# Side-chain replacements in a minibinder against an Atopomonas protein

The target is a putative polyhydroxyalkanoic acid system protein from Atopomonas.

Target sequence: MAIRIERDHALGLDEARNRAEQLAAKLAQKFDVRYRWEGNTLQFKRSGVDGKIDVAEHRIALFMSLGLMLAPLAGTIRGEIEKTLDQWLEE

Starting minibinder sequence: HHQSEEDEEEVLRYFLEFLIAKQFIKEMVENGDFDNEEDVEAFKKALQAAIEELKGHDNEEIKNLADQAEKFLEEFLELIKKKKKKQ

Modelled complex:
């Protein structure tokens, strides 16, 4: 099961990276995942979750793959991420 | 070929995923994430599909997990019924 979310933004690269790391930190705390930067991409992994956040000057793209038993949660996880991104980008 | 240690790791991963899913689903019900009947039906279908995939494995421990997931689906539906009656 895969979640893909993309948004345009006018935050600039540095602020977009800060916001992406805040989202990754929330996911890490809630789901006990680990994350690391690889260039402008946050990679995060744990058993059952494999994801990344690509950060660019005017765009953020999130991809997340969920394991079989976590797939039923995909809709709610997607909704929470979209809500968080929309709030950031409407500010 | 066959590596029982790799099979045990796969089984452990499925069990851990299931335990995590159960905790999140209980929180989501309490938070109202399943008040809409369309969301309940979507979750039911997705969990049933996961259960059918688990049953396709030729492994007794994975089949046992599938049975536990079926019990959890029944518990979820009962929890939704109880919440609707109290609203």
């Amino acid at each position: 099961m895969a979640i893909r979310i993309e948004r345009d933004h006018a935050l600039g690269l540095d602020e977009a990276r800060n916001r992406a790391e805040q989202l990754a930190a929330k996911l890490a705390q809630k789901f006990d995942v680990r994350y690391r930067w690889e260039g402008n991409t946050l990679q995060f992994k744990r058993s059952g979750v494999d994801g990344k956040i690509d950060v660019a000057e005017h765009r953020i793209a999130l991809f997340m793959s969920l394991g079989l038993m976590l797939a039923p949660l995909a809709g709610t996880i997607r909704g929470e991420i979209e809500k968080t991104l929309d709030q950031w980008l409407e500010e | 070929h066959h590596q029982s240690e790799e099979d045990e790791e796969e089984v452990l991963r499925y069990f851990l995923e299931f335990l995590i899913a159960k905790q999140f689903i209980k929180e989501m019900v309490e938070n109202g994430d399943f008040d809409n009947e369309e969301d309940v039906e979507a979750f039911k279908k997705a969990l049933q599909a996961a259960i059918e995939e688990l049953k396709g494995h030729d492994n007794e421990e994975i089949k046992n997990l599938a049975d536990q997931a079926e019990k959890f689906l029944e518990e979820f539906l009962e929890l939704i019924k109880k919440k609707k009656k109290k609203q």

All structures and binding effects described here come from computed models of the complex, not from measurements.

## Leu54 to Lys

The first candidate changes Leu54 to Lys in the binder's second helix, and predicted affinity falls. Leu54 lies against the target's Leu68 and Met69, whereas the lysine version cannot be placed on the target with confidence. A charged amine is probably a poor partner for these nonpolar side chains. The starting design remains the running best.

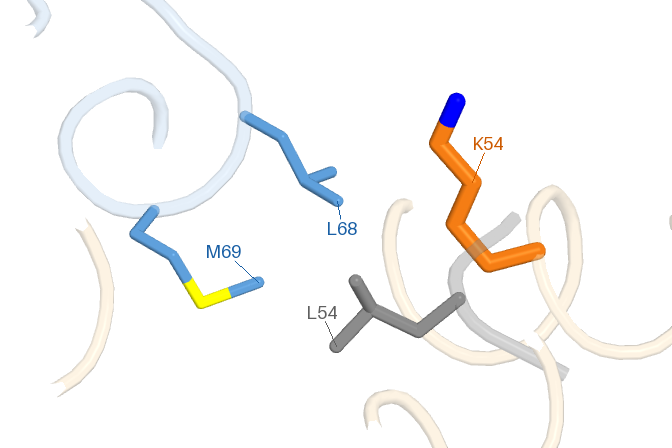
Leu54 to Lys beside target Leu68 and Met69, with the old side chain in gray, the new one in orange and target residues in blue. Each close-up shows one of several predicted models, with close polar atoms joined by dashes; the discussion ignores those that don't recur across predictions.

## Ala21 to Leu and Asn31 to Asp

With Ala21 to Leu and Asn31 to Asp, both in the first helix, the candidate scores above the start and becomes the running best. Alanine only grazes target Met69, Leu70 and Leu73, while the longer leucine settles against Pro72 and Leu73. Binder Tyr14 also gains contact with target Met69. Position 31 has no stable partner in either form, so better nonpolar filling at 21 is the likelier cause, although it is not tested alone.

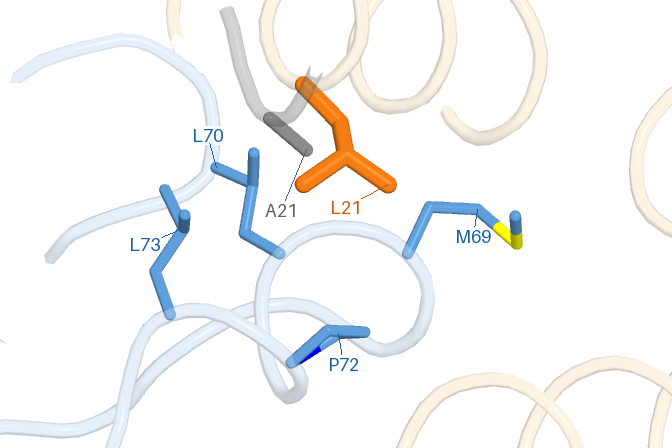
Ala21 to Leu among target Met69, Leu70, Pro72 and Leu73.

## Glu17 to Asp and Leu54 to Val

Shortening Glu17 to Asp and Leu54 to Val is expected to hurt binding. From the first helix, Glu17 lies along target Gly48, Gly67, Met69 and Leu70 and hydrogen-bonds to the backbone of Leu68 and Met69. Aspartate retains only the contacts with Met69 and Leu70, and valine at 54 scarcely reaches target Leu68 and Met69. Lost reach at either position could be responsible, and neither replacement is kept.

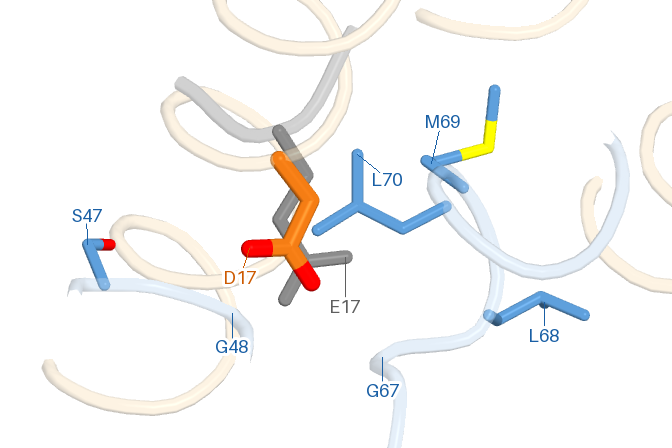
Glu17 to Asp with target Ser47, Gly48 and Gly67 through Leu70.

## Ala50 to Val and Ala69 to Ser

Predicted affinity rises with Ala50 to Val in the second helix and Ala69 to Ser in the third, and both are carried forward. Ala50 meets only target Leu68, but the branched valine also covers Met69 and Pro72. Binder residue 69 remains at the fringe of the interface, which suggests, without proving, that valine drives the gain. Elsewhere, binder Leu16 picks up target Ser47 and binder Leu65 picks up target Met69, while Leu21 leaves target Pro72 and Leu54 leaves target Leu68.

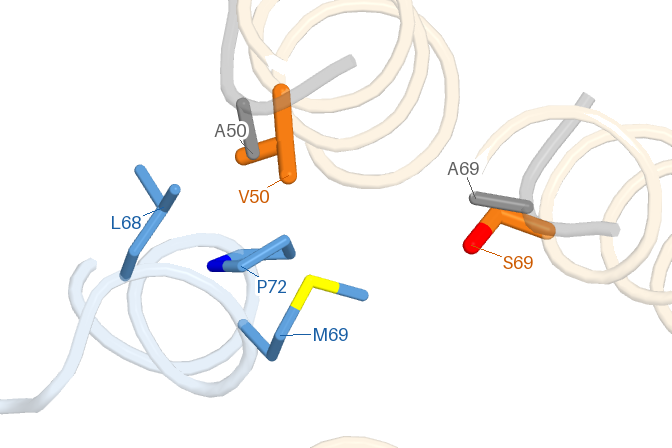
Ala50 to Val and Ala69 to Ser with target Leu68, Met69 and Pro72.

## Phe34 to Tyr and Leu47 to Lys

A candidate carrying Phe34 to Tyr and Leu47 to Lys scores far below the running best. Phe34 sits in a loop without a consistent target partner, while Leu47, in the second helix, rests on target Pro72. No reliable arrangement of the new complex emerges. Putting a charge against the nonpolar proline ring is a plausible cause, though the loop replacement may contribute.

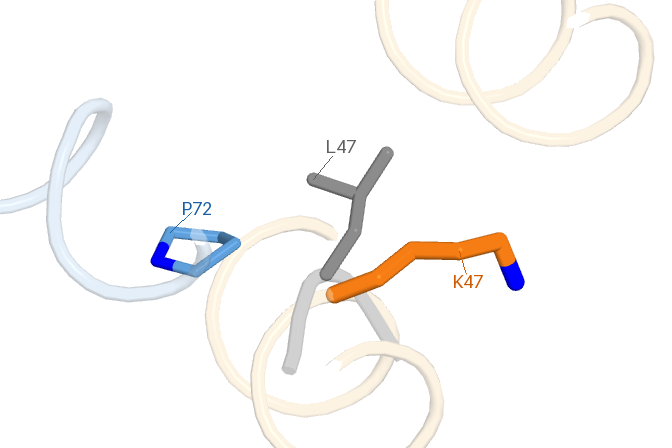
Leu47 to Lys next to target Pro72.

## Leu21 to Lys and Glu53 to Asp

Predicted affinity falls sharply when Leu21 to Lys is combined with Glu53 to Asp. In the running best, Leu21 contacts target Leu73, and Glu53 in the second helix contacts target Leu68. The candidate's placement is too uncertain to assign new contacts. Lysine at 21 would probably have to shed water with no opposite charge to compensate, but the shorter side chain at 53 may also play a part.

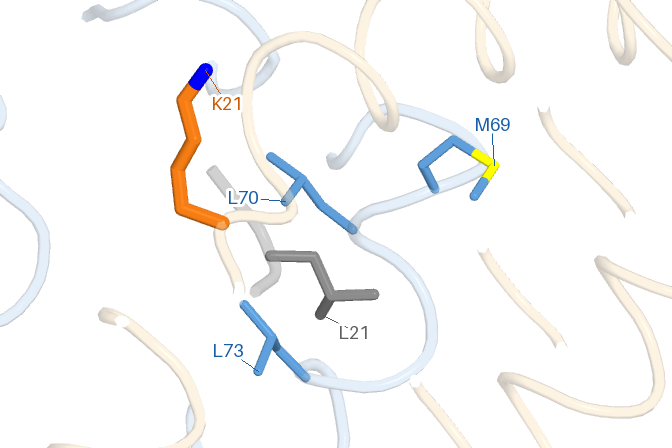
Leu21 to Lys, superimposed on the earlier design's pose, with target Met69, Leu70 and Leu73.

## Phe34 to Lys and Phe43 to Leu

Together, Phe34 to Lys and Phe43 to Leu are expected to hurt. The loop lysine brushes target Thr76, and leucine at 43, in the second helix, preserves the contact with target Pro72. Binder Phe24 gains contact with target Lys30, but binder Asp33 loses its salt bridge to that lysine and Leu16 parts from target Ser47. These indirect losses, or the removal of an aromatic ring, may explain the decline. The running best is unchanged.

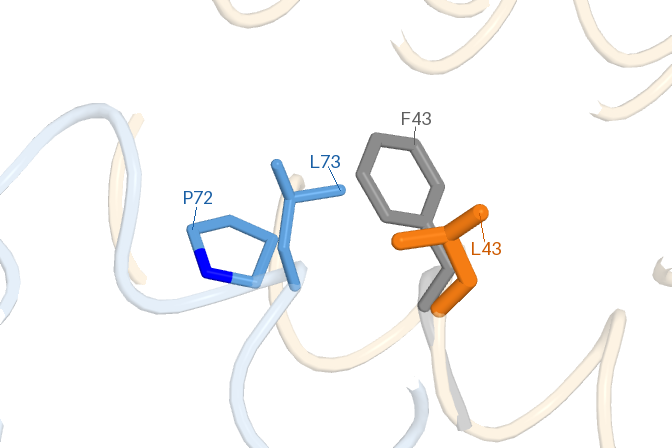
Phe43 to Leu beside target Pro72 and Leu73.

## Ala46 to Gly

The single replacement Ala46 to Gly, in the second helix, is expected to help and gives a new running best. Alanine's methyl group presses on target Pro72, which glycine hardly meets. Meanwhile, binder Leu21 and Phe24 reach target Leu70, and binder Asp31 forms a salt bridge with target Lys30. Tyr14 gives up target Met69, and Glu17 gives up target Leu70. Glycine usually destabilizes a helix, but here the missing methyl may let the binder seat itself more favorably.

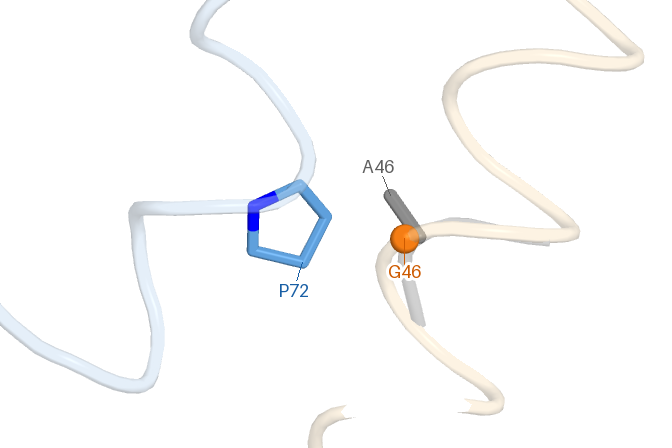
Ala46 to Gly next to target Pro72.

## Glu9 to Arg and Asp33 to Ala

With Glu9 to Arg and Asp33 to Ala, the candidate scores below the running best. Position 9, in the first helix, has no lasting target contact either way. Asp33, in the loop, pairs with target Lys30 while lying near the like-charged Glu80, and alanine merely skims target Thr76. Binder Asp39 also loses its hydrogen bond and packing with Thr76, and Phe24 loses target Leu70. Any relief of repulsion appears to be outweighed by these losses.

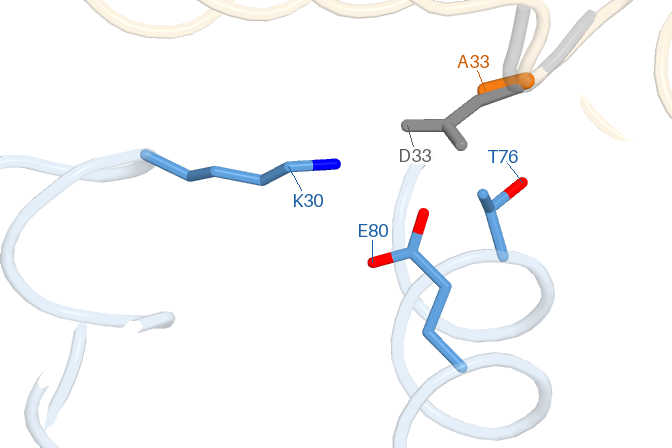
Asp33 to Ala with target Lys30, Thr76 and Glu80.

## Asp31 to Thr and Phe43 to Ile

Predicted affinity falls with Asp31 to Thr and Phe43 to Ile, and both are discarded. Neutral threonine cannot keep the salt bridge to target Lys30. Phe43 spans target Pro72 and Leu73, whereas isoleucine holds only Leu73. Binder Ile20 also loses target Ser47, and Leu21 and Phe24 lose target Leu70, although Tyr14 gains target Met69 and Phe24 gains target Lys30. Either the missing charge or the smaller nonpolar surface could account for the result.

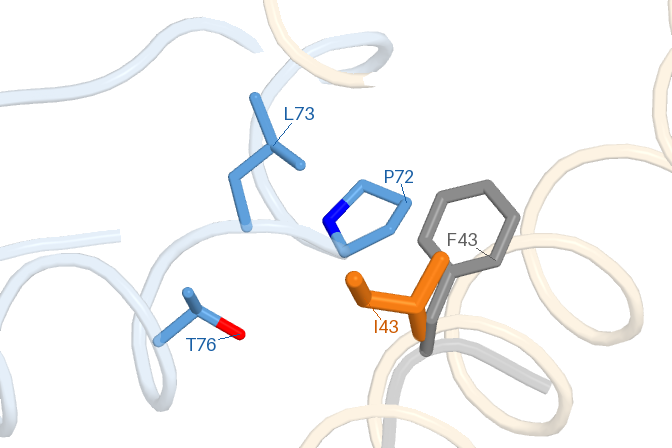
Phe43 to Ile with target Pro72, Leu73 and Thr76.

## Glu17 to Ile and Ala42 to Leu

Changing Glu17 to Ile and Ala42 to Leu is expected to hurt substantially. Glu17 hydrogen-bonds to the target backbone at Leu68 and Met69, which an isoleucine side chain cannot do. Ala42, in the second helix, lies just within reach of target Pro72, where leucine might cause crowding. Both explanations are tentative because the candidate has no dependable binding geometry.

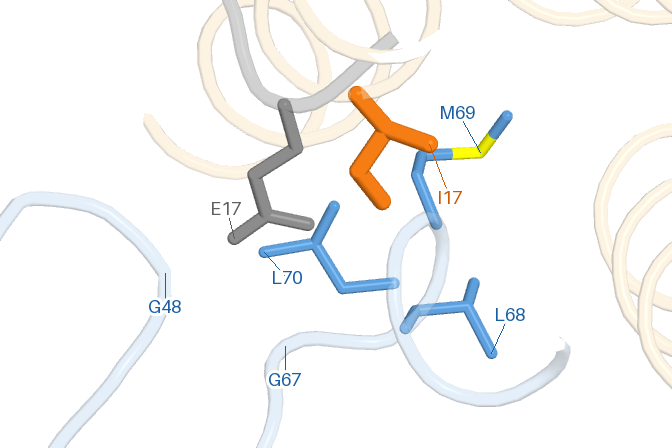
Glu17 to Ile, overlaid on the earlier design's pose, with target Gly48 and Gly67 through Leu70.

## Glu17 to Asp and Leu65 to Val

The pairing of Glu17 to Asp with Leu65 to Val scores far below the running best. Aspartate still touches target Met69 but exchanges the backbone hydrogen bonds for a bond to target Ser47. In the third helix, valine maintains leucine's contact with target Met69. Farther away, Phe24 loses target Leu70 and Asp39 detaches from target Thr76. The shorter side chains may together shift the binder, but their contributions cannot be separated.

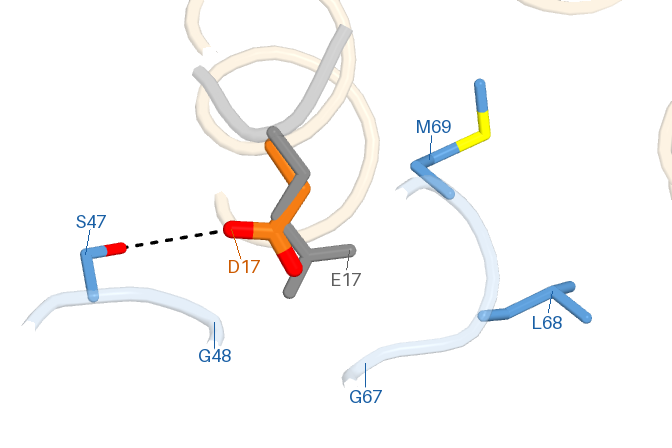
Glu17 to Asp with target Ser47, Gly48, Gly67, Leu68 and Met69.

## Leu19 to Val and Glu27 to Ile

With Leu19 to Val and Glu27 to Ile, both in the first helix, predicted affinity rises, and the candidate becomes the running best. Neither residue at 19 engages the target consistently. Despite its complementary charge, Glu27 makes only glancing contact with target Lys30, whereas isoleucine lies against it. The gain plausibly comes from covering the lysine's hydrocarbon stem while binder Asp31 and Asp33 already satisfy its charge, though an effect of Val19 is not excluded.

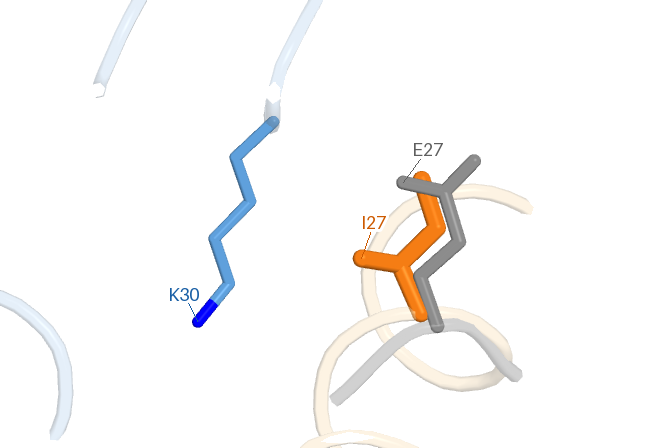
Glu27 to Ile beside target Lys30.

## Phe24 to Met and Glu53 to Gln

A candidate with Phe24 to Met and Glu53 to Gln scores below the running best. From the first helix, Phe24 reaches target Phe31, Arg46, Val49, Leu70 and Leu73, of which methionine keeps only Phe31 and Leu73. Glutamine at 53 contacts target Leu68 as glutamate does. The likelier cause is therefore at 24, where a narrow, flexible chain covers less of the site than a broad ring.

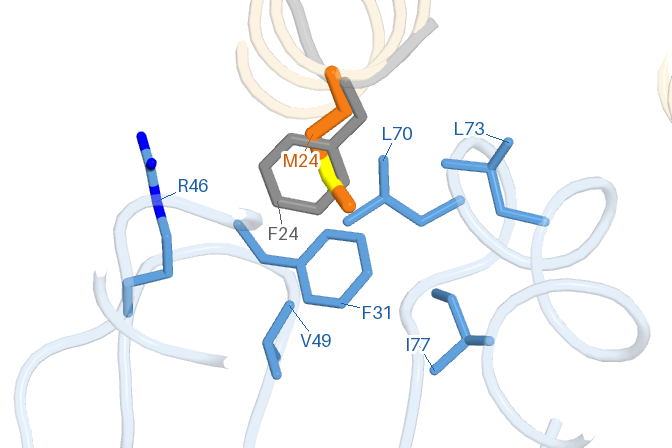
Phe24 to Met among target Phe31, Arg46, Val49, Leu70, Leu73 and Ile77.

## Phe18 to Leu

Predicted affinity is essentially unchanged by Phe18 to Leu in the first helix. Both side chains lie against target Met69, so an aromatic ring seems unnecessary here. Binder Tyr14 gains contact with that methionine as Leu65 loses it, and Leu16 leaves target Ser47. The running best retains Phe18.

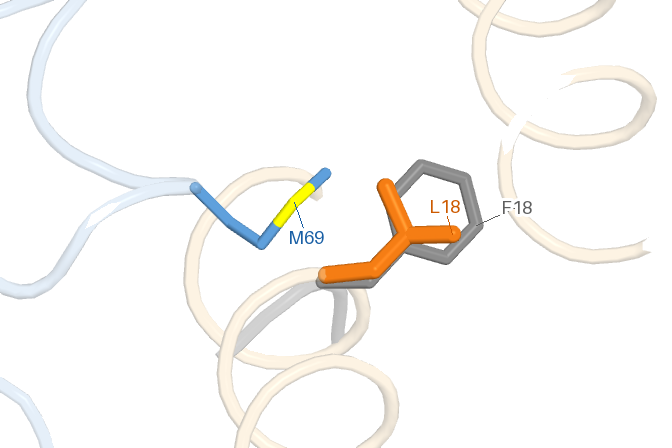
Phe18 to Leu next to target Met69.

## Glu17 to Asp and Ile20 to Val

Glu17 to Asp combined with Ile20 to Val scores about level with the running best and is not adopted. Aspartate keeps target Met69 but loses Gly67 and the backbone hydrogen bonds. One helical turn away, valine keeps target Arg46 and Leu70 but loses Ser47. Binder Leu16 and Leu65 also disengage. These losses do not explain the even result, which suggests that the earlier declines with Asp17 depend on the accompanying replacements or the surrounding design.

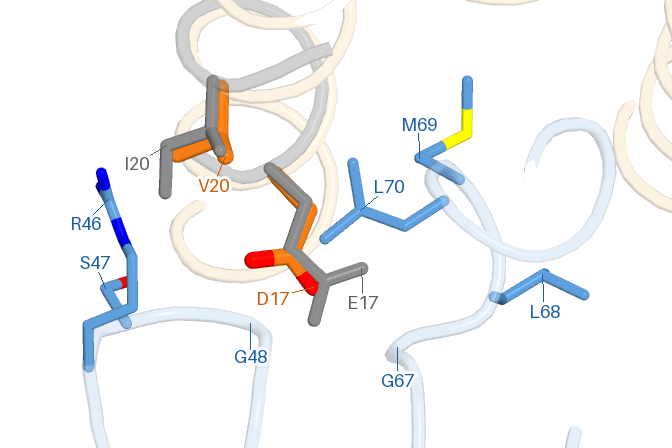
Glu17 to Asp and Ile20 to Val with target Arg46 through Gly48 and Gly67 through Leu70.

## Ile20 to Val

On its own, Ile20 to Val is expected neither to help nor to hurt. Valine, one carbon smaller, again contacts target Arg46 and Leu70 without reaching Ser47. The serine contact thus appears to contribute little, and Ile20 stays.

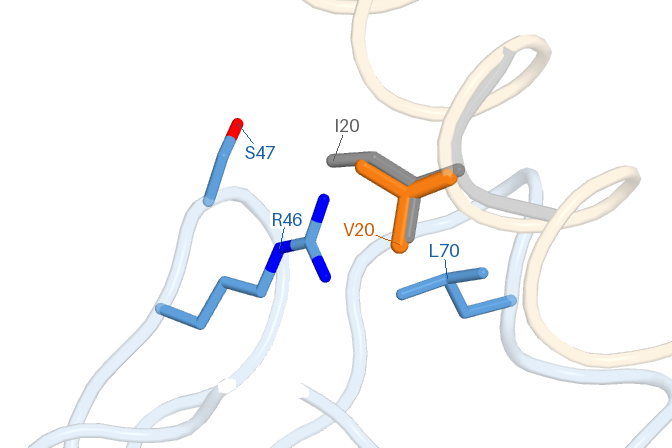
Ile20 to Val with target Arg46, Ser47 and Leu70.

## Phe15 to Ala and Ile20 to Val

Predicted affinity holds steady when Phe15 to Ala accompanies Ile20 to Val, and neither is carried forward. Position 15, in the first helix, has no regular target partner, which probably explains why its ring is dispensable. Valine behaves as before. Binder Gln23 gains a hydrogen bond to target Arg46 and binder Phe34 meets target Leu73, with no evident net benefit.

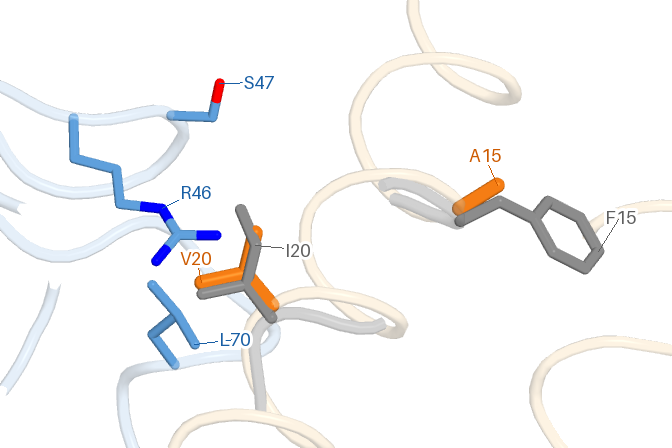
Phe15 to Ala and Ile20 to Val with target Arg46, Ser47 and Leu70.

## Tyr14 to Phe and Leu16 to Ser

With Tyr14 to Phe and Leu16 to Ser, both in the first helix, the candidate roughly matches the running best and does not displace it. Either ring at 14 rests on target Leu68, implying that the hydroxyl matters little. Serine at 16 retains only a trace of leucine's contact with target Ser47, again suggesting a minor role for that contact.

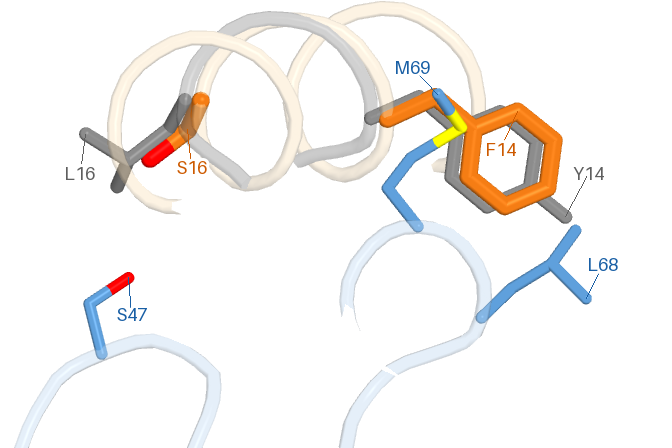
Tyr14 to Phe and Leu16 to Ser with target Ser47, Leu68 and Met69.

## The resulting design and the target's preferences

The best design overall carries Leu19 to Val, Ala21 to Leu, Glu27 to Ile, Asn31 to Asp, Ala46 to Gly, Ala50 to Val and Ala69 to Ser. It scores far above the start, and its interface is predicted with confidence.

Final sequence: HHQSEEDEEEVLRYFLEFVILKQFIKIMVEDGDFDNEEDVEAFKKGLQAVIEELKGHDNEEIKNLADQSEKFLEEFLELIKKKKKKQ

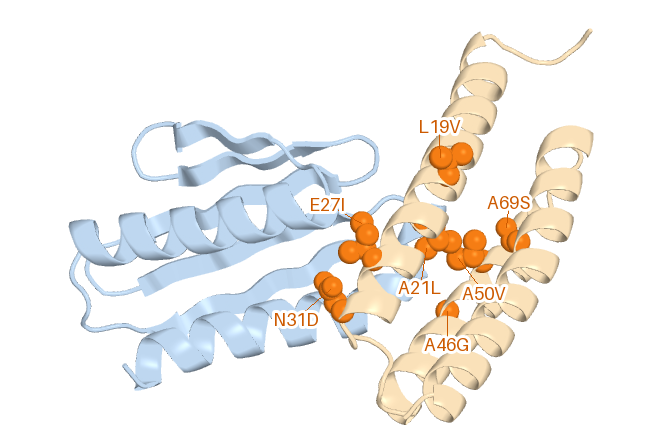
The whole final complex, with the target in pale blue, the binder in pale orange and side chains that differ from the start as orange spheres.

The predictions favor a nonpolar binder face over the target's Leu68, Met69, Leu70, Pro72 and Leu73. On the binder, this means a broad aromatic ring at 24, aliphatic side chains larger than alanine at 21 and 50, phenylalanine at 43, and leucine at 47 and 54. Ile25, Met28 and Leu65 extend this face. More bulk is not always preferred, since glycine scores above alanine at 46, opposite target Pro72.

Around that patch, the models favor acidic residues at binder positions 31 and 33 and a nonpolar side chain at 27, all meeting target Lys30. Glutamate is the safest choice at 17 because it reaches the target backbone at Leu68 and Met69, although aspartate is tolerated in one combination. Conservative replacements at 14, 18 and 20, and smaller residues at 15 and 16, make little predicted difference.

The predictions argue most directly against lysine at 54 and, from paired replacements, against lysine at 21 or 47, isoleucine at 17 together with leucine at 42, loss of the rings at 24 or 43, and removal of the charges facing target Lys30.